# Nanobody variants against dynein light chain

The target is dynein light chain: MSLRKIIIKHLDMSQEMQKDALDIASQALDKFCIEKHIAAYIKKEFDKKYGPFWHCVVGRNFGSCVTHKANHFIYFYLSQIAILLFKAD

The starting nanobody, numbered sequentially along its chain: QVQLVESGGGLVQAGGSLRLSCAVSGRTSSVYSVGWFRQAPGKEREFVAGIILNIGYTYVADSAKGRFTISRDNAKNSVYLQMDSLKPEDTALYYCAANVRVGVVDFPVPEGYDYWGQGTQVTVSS

Predicted complex (target, then binder):
Amino acid sequence: MSLRKIIIKHLDMSQEMQKDALDIASQALDKFCIEKHIAAYIKKEFDKKYGPFWHCVVGRNFGSCVTHKANHFIYFYLSQIAILLFKAD
Amino acid sequence: QVQLVESGGGLVQAGGSLRLSCAVSGRTSSVYSVGWFRQAPGKEREFVAGIILNIGYTYVADSAKGRFTISRDNAKNSVYLQMDSLKPEDTALYYCAANVRVGVVDFPVPEGYDYWGQGTQVTVSS
């Protein structure tokens, strides 16, 4: 599935990481249909590039309340899929 | 308050290349993303490629994938469309368009863009 619509709801993240979040999420959506597999892919790629321990939640409709490390948080939609990606520590 | 001027169009033989430029002026810092569209005679306007300026994230339509590349030079307030392996089907008037809504991009949707250029003609002969 090609990524077409992007809505960034909340971010505290460098421009380089933002681009990676969008790129890696798009790759995950092309590879996987199941939301937890999408989340796992994104988390693993971020752990590889930026170090552990990232957390990722993927779904269509969810609330969240999390504490995150400064400059390590993004919450966005790709089409109709919400993606929360952050590092707590 | 934002003006867009396309350039670089012309006549080229099939298999050739062209580089289109989109010069952005006015309140350039307000522009979040830029898209390229094209319209051939008797056809609807078609999305070609788009870019989010500050981060460099790009999206290219399936019809242009592998052949066209979008890029930007933020210092020159310009966006480029490199078109390679051109086909007669690429003949069209090419427009660039600017979106000034931060954090929201719907790349293929013309209504998602607030300012438009006048277009530059690309003609590909066989």

All structures and binding outcomes here are computed predictions, and none has been measured.

## I55P

Binder I55, in CDR2, rests against the target's helical residues Q15, Q18 and K19. With proline in its place, the model finds binding far less likely, and the starting design remains the incumbent. P55 reaches the same residues, so the contacts do not explain the drop. Proline's rigid backbone may suit the loop poorly.

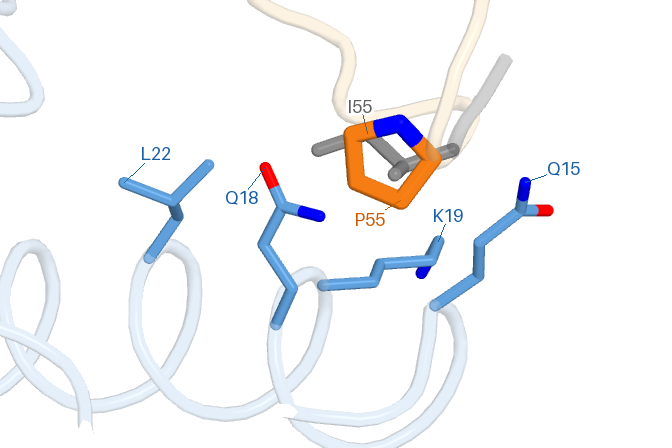
I55P beside target Q15, Q18, K19 and L22, with the old side chain gray, the new one orange and target residues blue. Here and below, any dashes link polar atoms that lie close in one sampled model; the discussion ignores those that don't recur across predictions.

## G112A

G112, in the binder's CDR3, has no lasting contact with the target. The alanine variant is more likely to bind, by the model, and becomes the incumbent. A112 makes no steady contact either, while target R4 loses its backbone hydrogen bond to binder F107 and its packing with P108. The benefit may be indirect, perhaps from a less flexible loop.

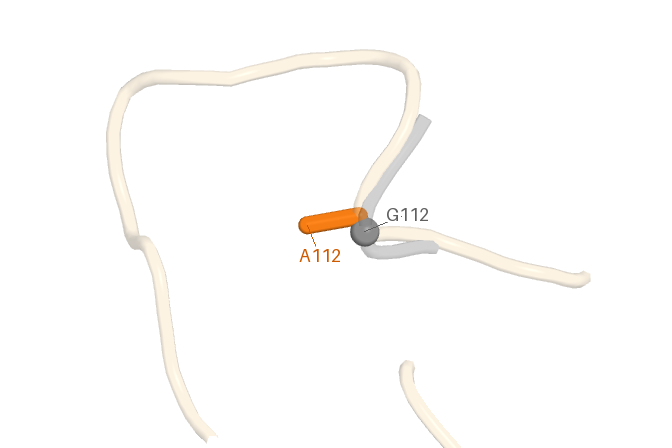
G112A, with no target residue near enough to draw.

## P108G

Binder P108 now only grazes target S2. Glycine here raises the predicted likelihood of binding, and the change is carried forward. G108 just brushes target L3, but binder F107 regains its backbone bond to target R4 and lies against it, and binder Y57 also hydrogen-bonds to R4. A freer backbone plausibly lets the neighboring residues settle against this target loop.

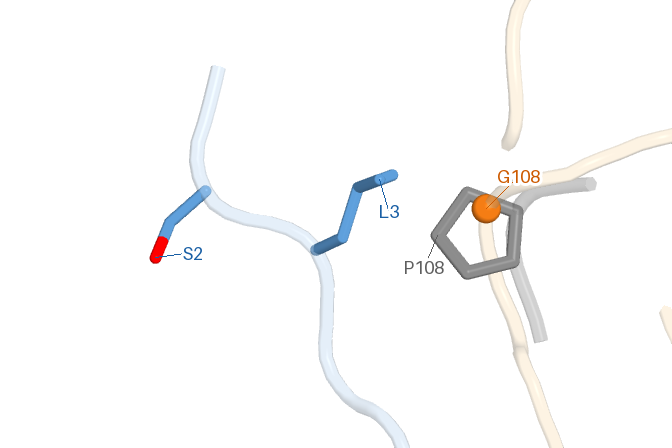
P108G with target S2 and L3.

## G56S + Y57D + D106Y + F107M

Binder Y57 hydrogen-bonds to target R4 and S26 and nestles against I6, L22 and D23. Binder G56 skims target K19, while D106 and F107 meet target K5 and R4, respectively. By the model, this variant is far less likely to bind, and it is dropped.

No reliable placement emerges. Aspartate at 57 would remove a broad aromatic surface and put negative charge near target D23, a possible cause that cannot be separated from the other changes.

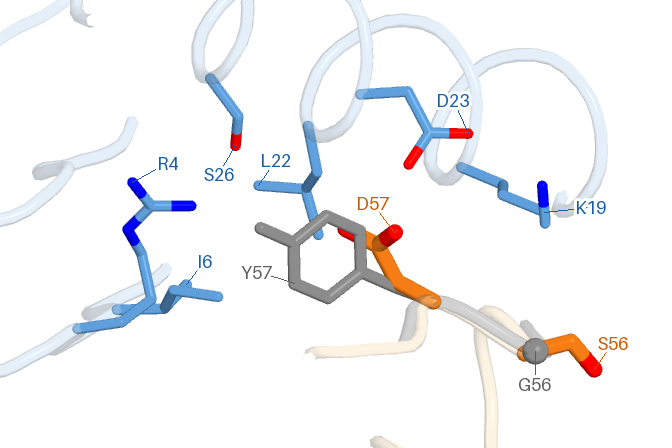
Y57D and G56S overlaid on the incumbent's pose, with target R4, I6, K19, L22, D23 and S26.

## G56E + Y57D + Y59W + D106A

Binder G56 and Y57 face the target helix, Y59 leans on target R4, and D106 lies against target K5. Binding becomes far less likely in the model, so the incumbent stays. The variant has no dependable pose. Added acids near target D23 and a lost acid beside target K5 could both hurt, though neither effect is isolated.

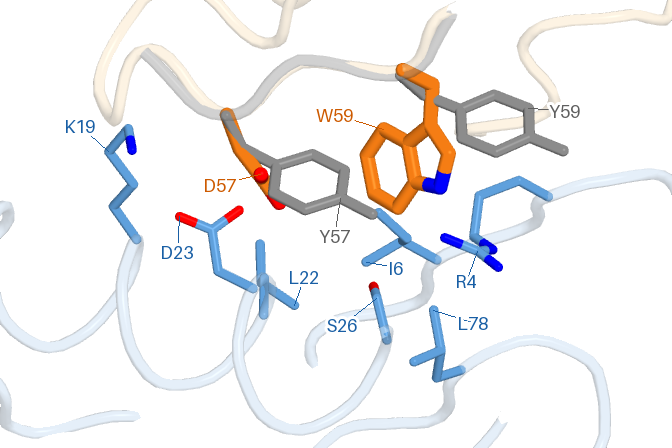
Y57D and Y59W overlaid on the incumbent's pose, with target R4, I6, K19, L22, D23, S26 and L78.

## V109R

Binder V109 makes glancing contact with target L3. The model rates the arginine variant about as likely to bind as the incumbent, which stays. R109 finds no steady partner, suggesting that the valine contact contributes little.

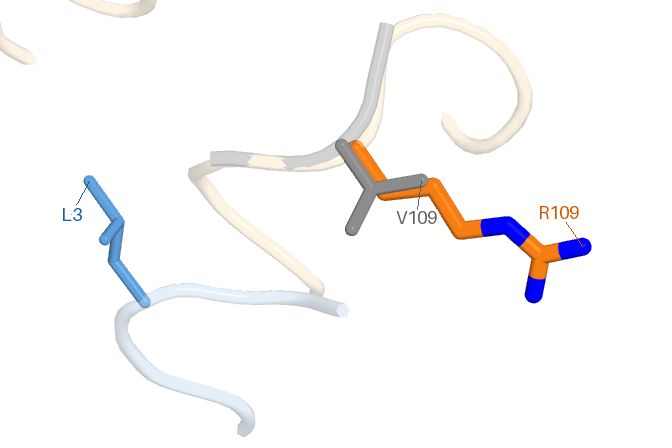
V109R with target L3.

## E111S

E111, in the binder's CDR3, has no consistent target contact. Serine leaves the predicted chance of binding essentially unchanged and is not adopted. S111 also stays clear of the target, so the charge here seems dispensable.

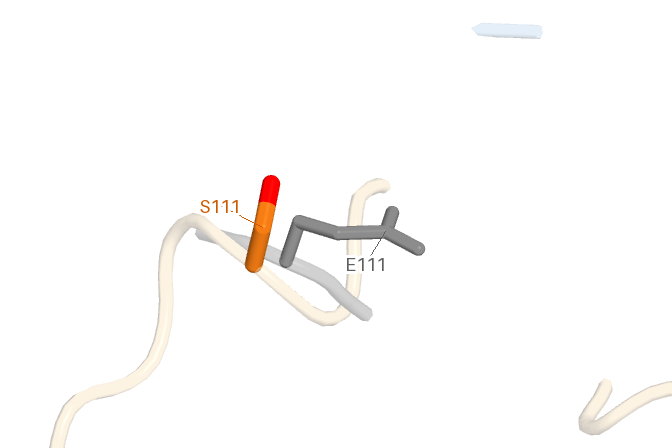
E111S, with no target residue within drawing range.

## I52Y

Binder I52, in CDR2, lightly touches target I6 and L22. Tyrosine makes the nanobody far less likely to bind, by the model, and is discarded. The complex can no longer be placed with confidence. There may be too little room for a large ring beside this hydrophobic patch.

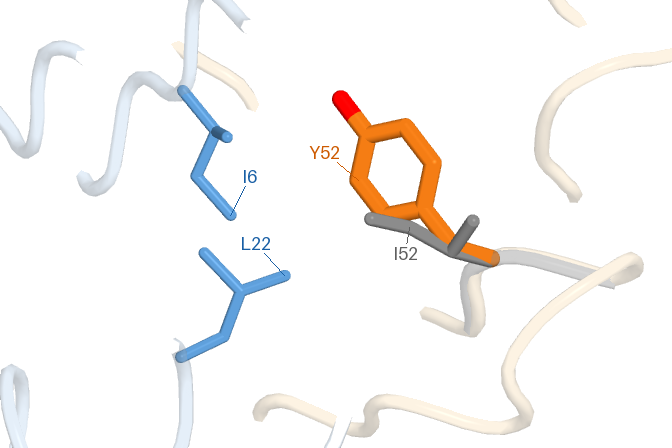
I52Y overlaid on the incumbent's pose, with target I6 and L22.

## V104I

Binder V104 sits against I7 on a target strand. With isoleucine, modelled binding is about equally likely, and the incumbent holds. I104 only skims target I6 and I7, so its extra carbon appears to add no useful packing.

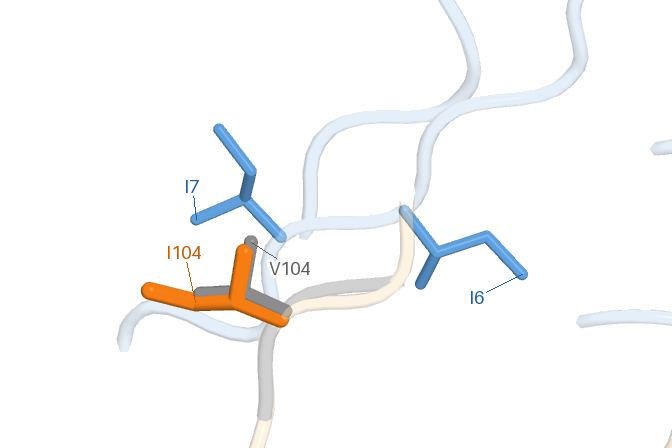
V104I with target I6 and I7.

## Y57H + Y59K + F107P + V109P

Binder Y57, Y59 and F107 all contact target R4, with Y57 also reaching the helix, and V109 brushes target L3. The model judges this variant far less likely to bind, and it is set aside.

Its pose is too uncertain to give contacts. Proline cannot donate a backbone hydrogen bond and may distort CDR3, while histidine offers less surface than tyrosine. Any of the changes could contribute.

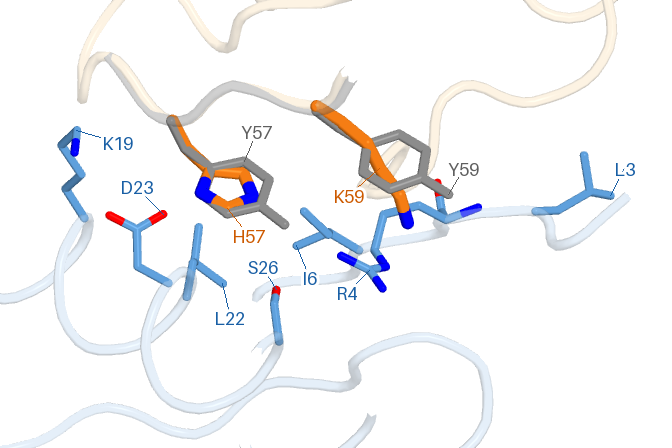
Y57H and Y59K overlaid on the incumbent's pose, with target L3, R4, I6, K19, L22, D23 and S26.

## Y59Q + V102K + V109R + E111S

Binder Y59 rests on target R4 and V109 grazes target L3, while binder V102 and E111 have no stable contacts. Together the changes make binding more likely, by the model, and all four enter the incumbent.

Q59 lies against target L3, and binder V105 gains packing with target I6. Target R4 loses its hydrogen bonds to binder Y57 and F107, along with the F107 packing, so those contacts appear optional. Binder K102, R109 and S111 have no steady partners. Since V109R and E111S each make little difference alone, the gain may come from Y59Q, V102K or the combination.

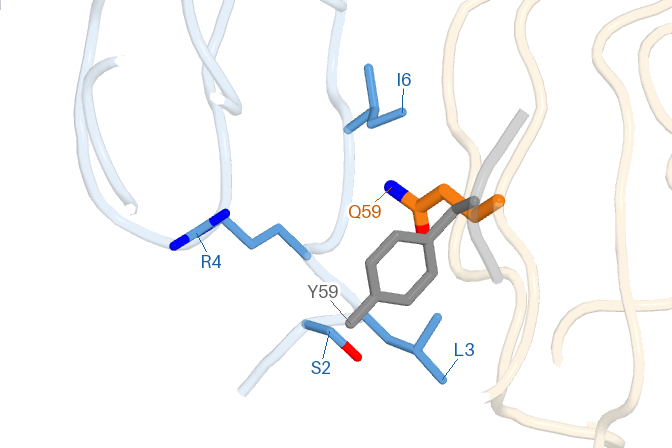
Y59Q with target S2, L3, R4 and I6.

## N54S + I55N + Y57S + G103R

Binder N54 just reaches target Q15, I55 and Y57 cover the target helix, and G103 shares a backbone hydrogen bond with target I8. Predicted binding is far less likely, leaving the incumbent in place. The model finds no trustworthy arrangement. Small polar residues at 55 and 57 probably give up helix packing, although the bulky arginine at 103 may also interfere.

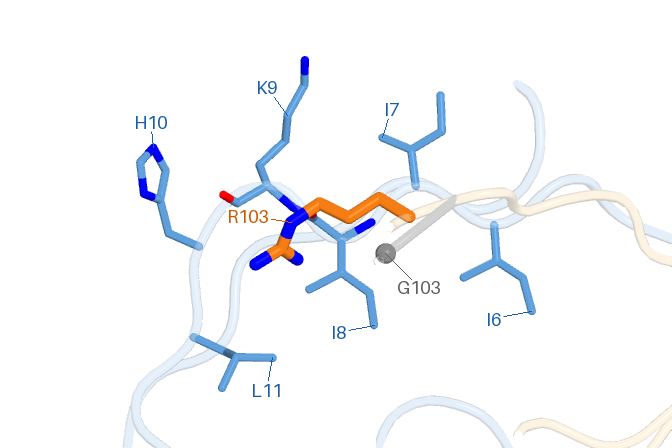
G103R overlaid on the incumbent's pose, with target I6, I7, I8, K9, H10 and L11.

## N54H + G56A + G103S + V105I

Binder N54 and G56 lightly touch target Q15 and K19, respectively. Binder G103 and V105 pair backbone to backbone with target I8 and I6, and V105 also rests against I6. The variant is far less likely to bind, according to the model, and is not kept.

Yet the strand contacts survive, H54 hydrogen-bonds to target Q18, and binder Q59 bonds to the backbone of target R4. These contacts do not account for the loss: added hydrogen bonds need not mean a better design.

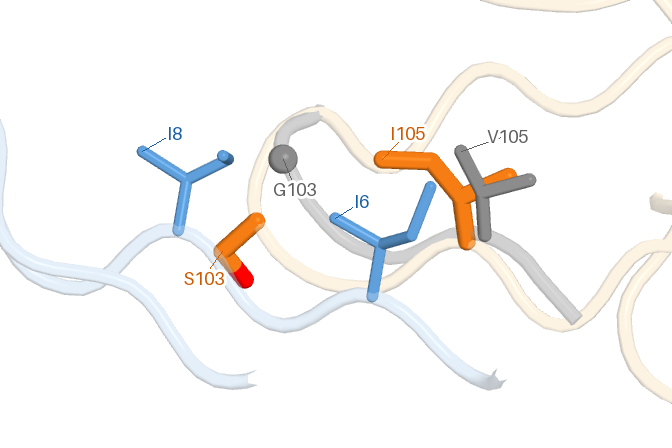
V105I and G103S with target I6 and I8.

## G103N

Binder G103 holds target I8 through a backbone hydrogen bond. Asparagine leaves the modelled likelihood of binding about level, so glycine stays. N103 keeps the bond and adds packing with I8, while binder V105 loses its packing with target I6. The two effects may cancel.

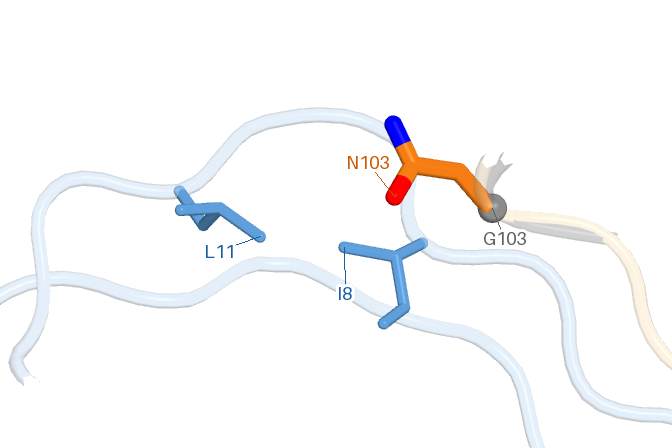
G103N with target I8 and L11.

## I55Q + Y57L + G103F + V105Q

Binder I55 and Y57 lie along the target helix, while G103 and V105 pair with the target strand. Replacing them makes binding far less likely, by the model, and the incumbent stands. No convincing pose results. Leucine cannot reproduce tyrosine's hydrogen bond to target S26, and the glutamines replace nonpolar side chains, so both contact patches may suffer.

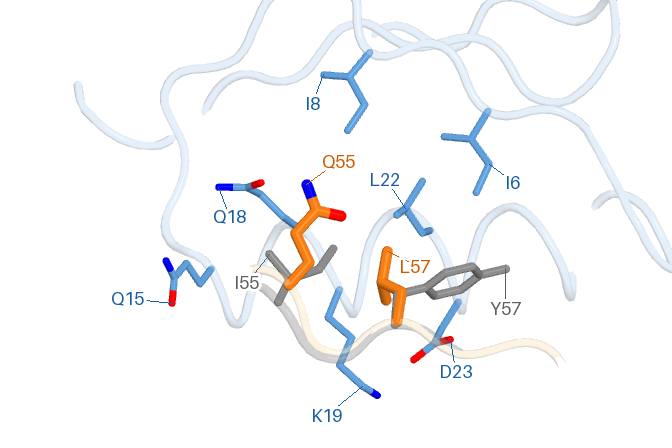
Y57L and I55Q overlaid on the incumbent's pose, with target I6, I8, Q15, Q18, K19, L22 and D23.

## V104L

In the incumbent, binder V104 has only faint contact with target K5, I6 and I7. The model sees little difference in the likelihood of binding with leucine, and valine is retained. L104 does settle against I7, but the similar results for valine, isoleucine and leucine suggest that exact aliphatic shape matters little here.

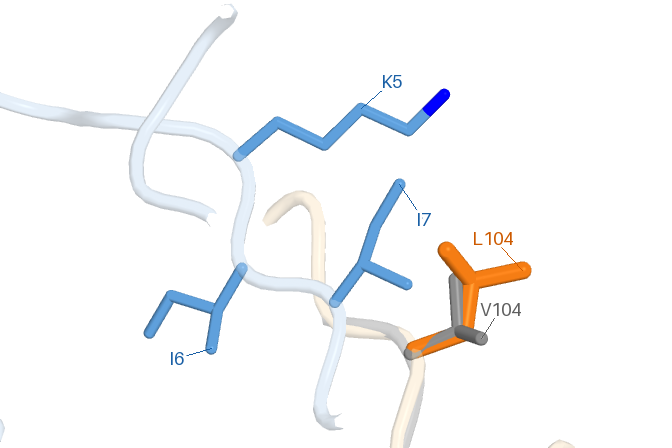
V104L with target K5, I6 and I7.

## V105E

Binder V105 both hydrogen-bonds to the backbone of target I6 and nestles against that residue. The glutamate variant is less likely to bind, by the model, and is rejected. E105 keeps both contacts, and binder Q59 gains a bond to the backbone of target R4. The cost may lie in holding a charged group beside a hydrophobic side chain.

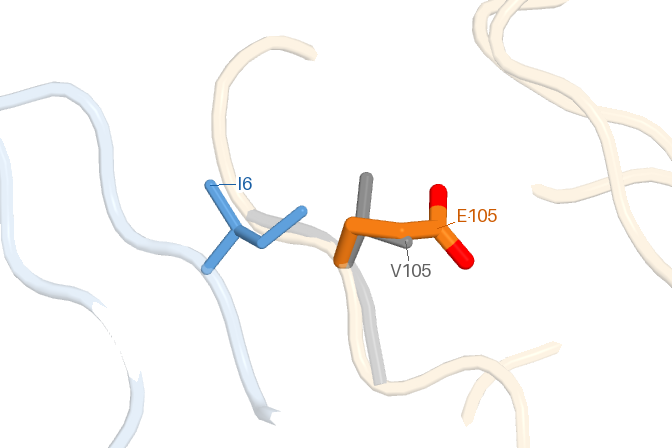
V105E with target I6.

## G56A

Binder G56 makes marginal contact with target K19. Alanine leaves the variant about as likely to bind in the model, and the incumbent is unchanged. A56 touches K19 just as lightly, so a methyl group seems to fit without helping. G56A alone therefore does not explain the drop with N54H + G56A + G103S + V105I.

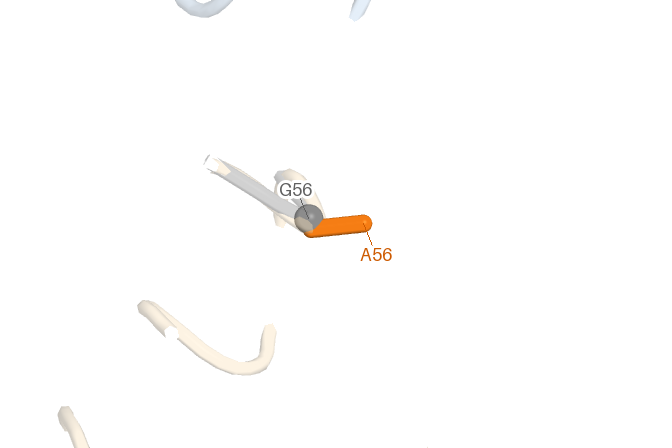
G56A, with no target residue close enough to show.

## Final design and what the target wants

The best design carries Y59Q + V102K + P108G + V109R + E111S + G112A. By the model, it is far more likely to bind than the starting nanobody, and its interface is predicted with confidence.

Final sequence: QVQLVESGGGLVQAGGSLRLSCAVSGRTSSVYSVGWFRQAPGKEREFVAGIILNIGYTQVADSAKGRFTISRDNAKNSVYLQMDSLKPEDTALYYCAANVRKGVVDFGRPSAYDYWGQGTQVTVSS

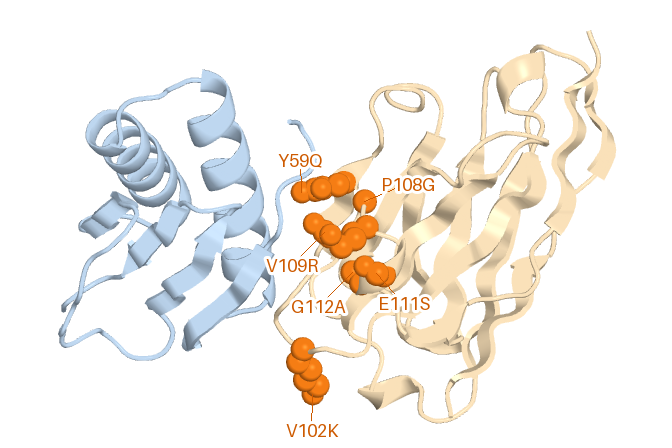
The final complex, with the target pale blue, the binder pale orange and side chains that differ from the start as orange spheres.

The predictions favor a binder that covers the target's helix and pairs with its nearby strand. In CDR2, that means nonpolar I55 against target Q15, Q18 and K19, and aromatic Y57 against target I6, L22 and D23, with a hydrogen bond to S26. Every variant replacing Y57 fares far worse, though each also carries other changes.

In CDR3, binder G103 and V105 make backbone bonds to target I8 and I6. Position 103 accepts glycine or asparagine, 104 accepts several aliphatic side chains, and 105 favors valine over glutamate. Acidic binder D106 lies against target K5, while binder Q59 and framework F47 meet target L3.

The model also favors glycine at binder 108 and alanine at 112, which have little or no target contact and may shape the loop. It disfavors proline at 55, tyrosine at 52, negative charge at 105 and replacing several central contact residues at once.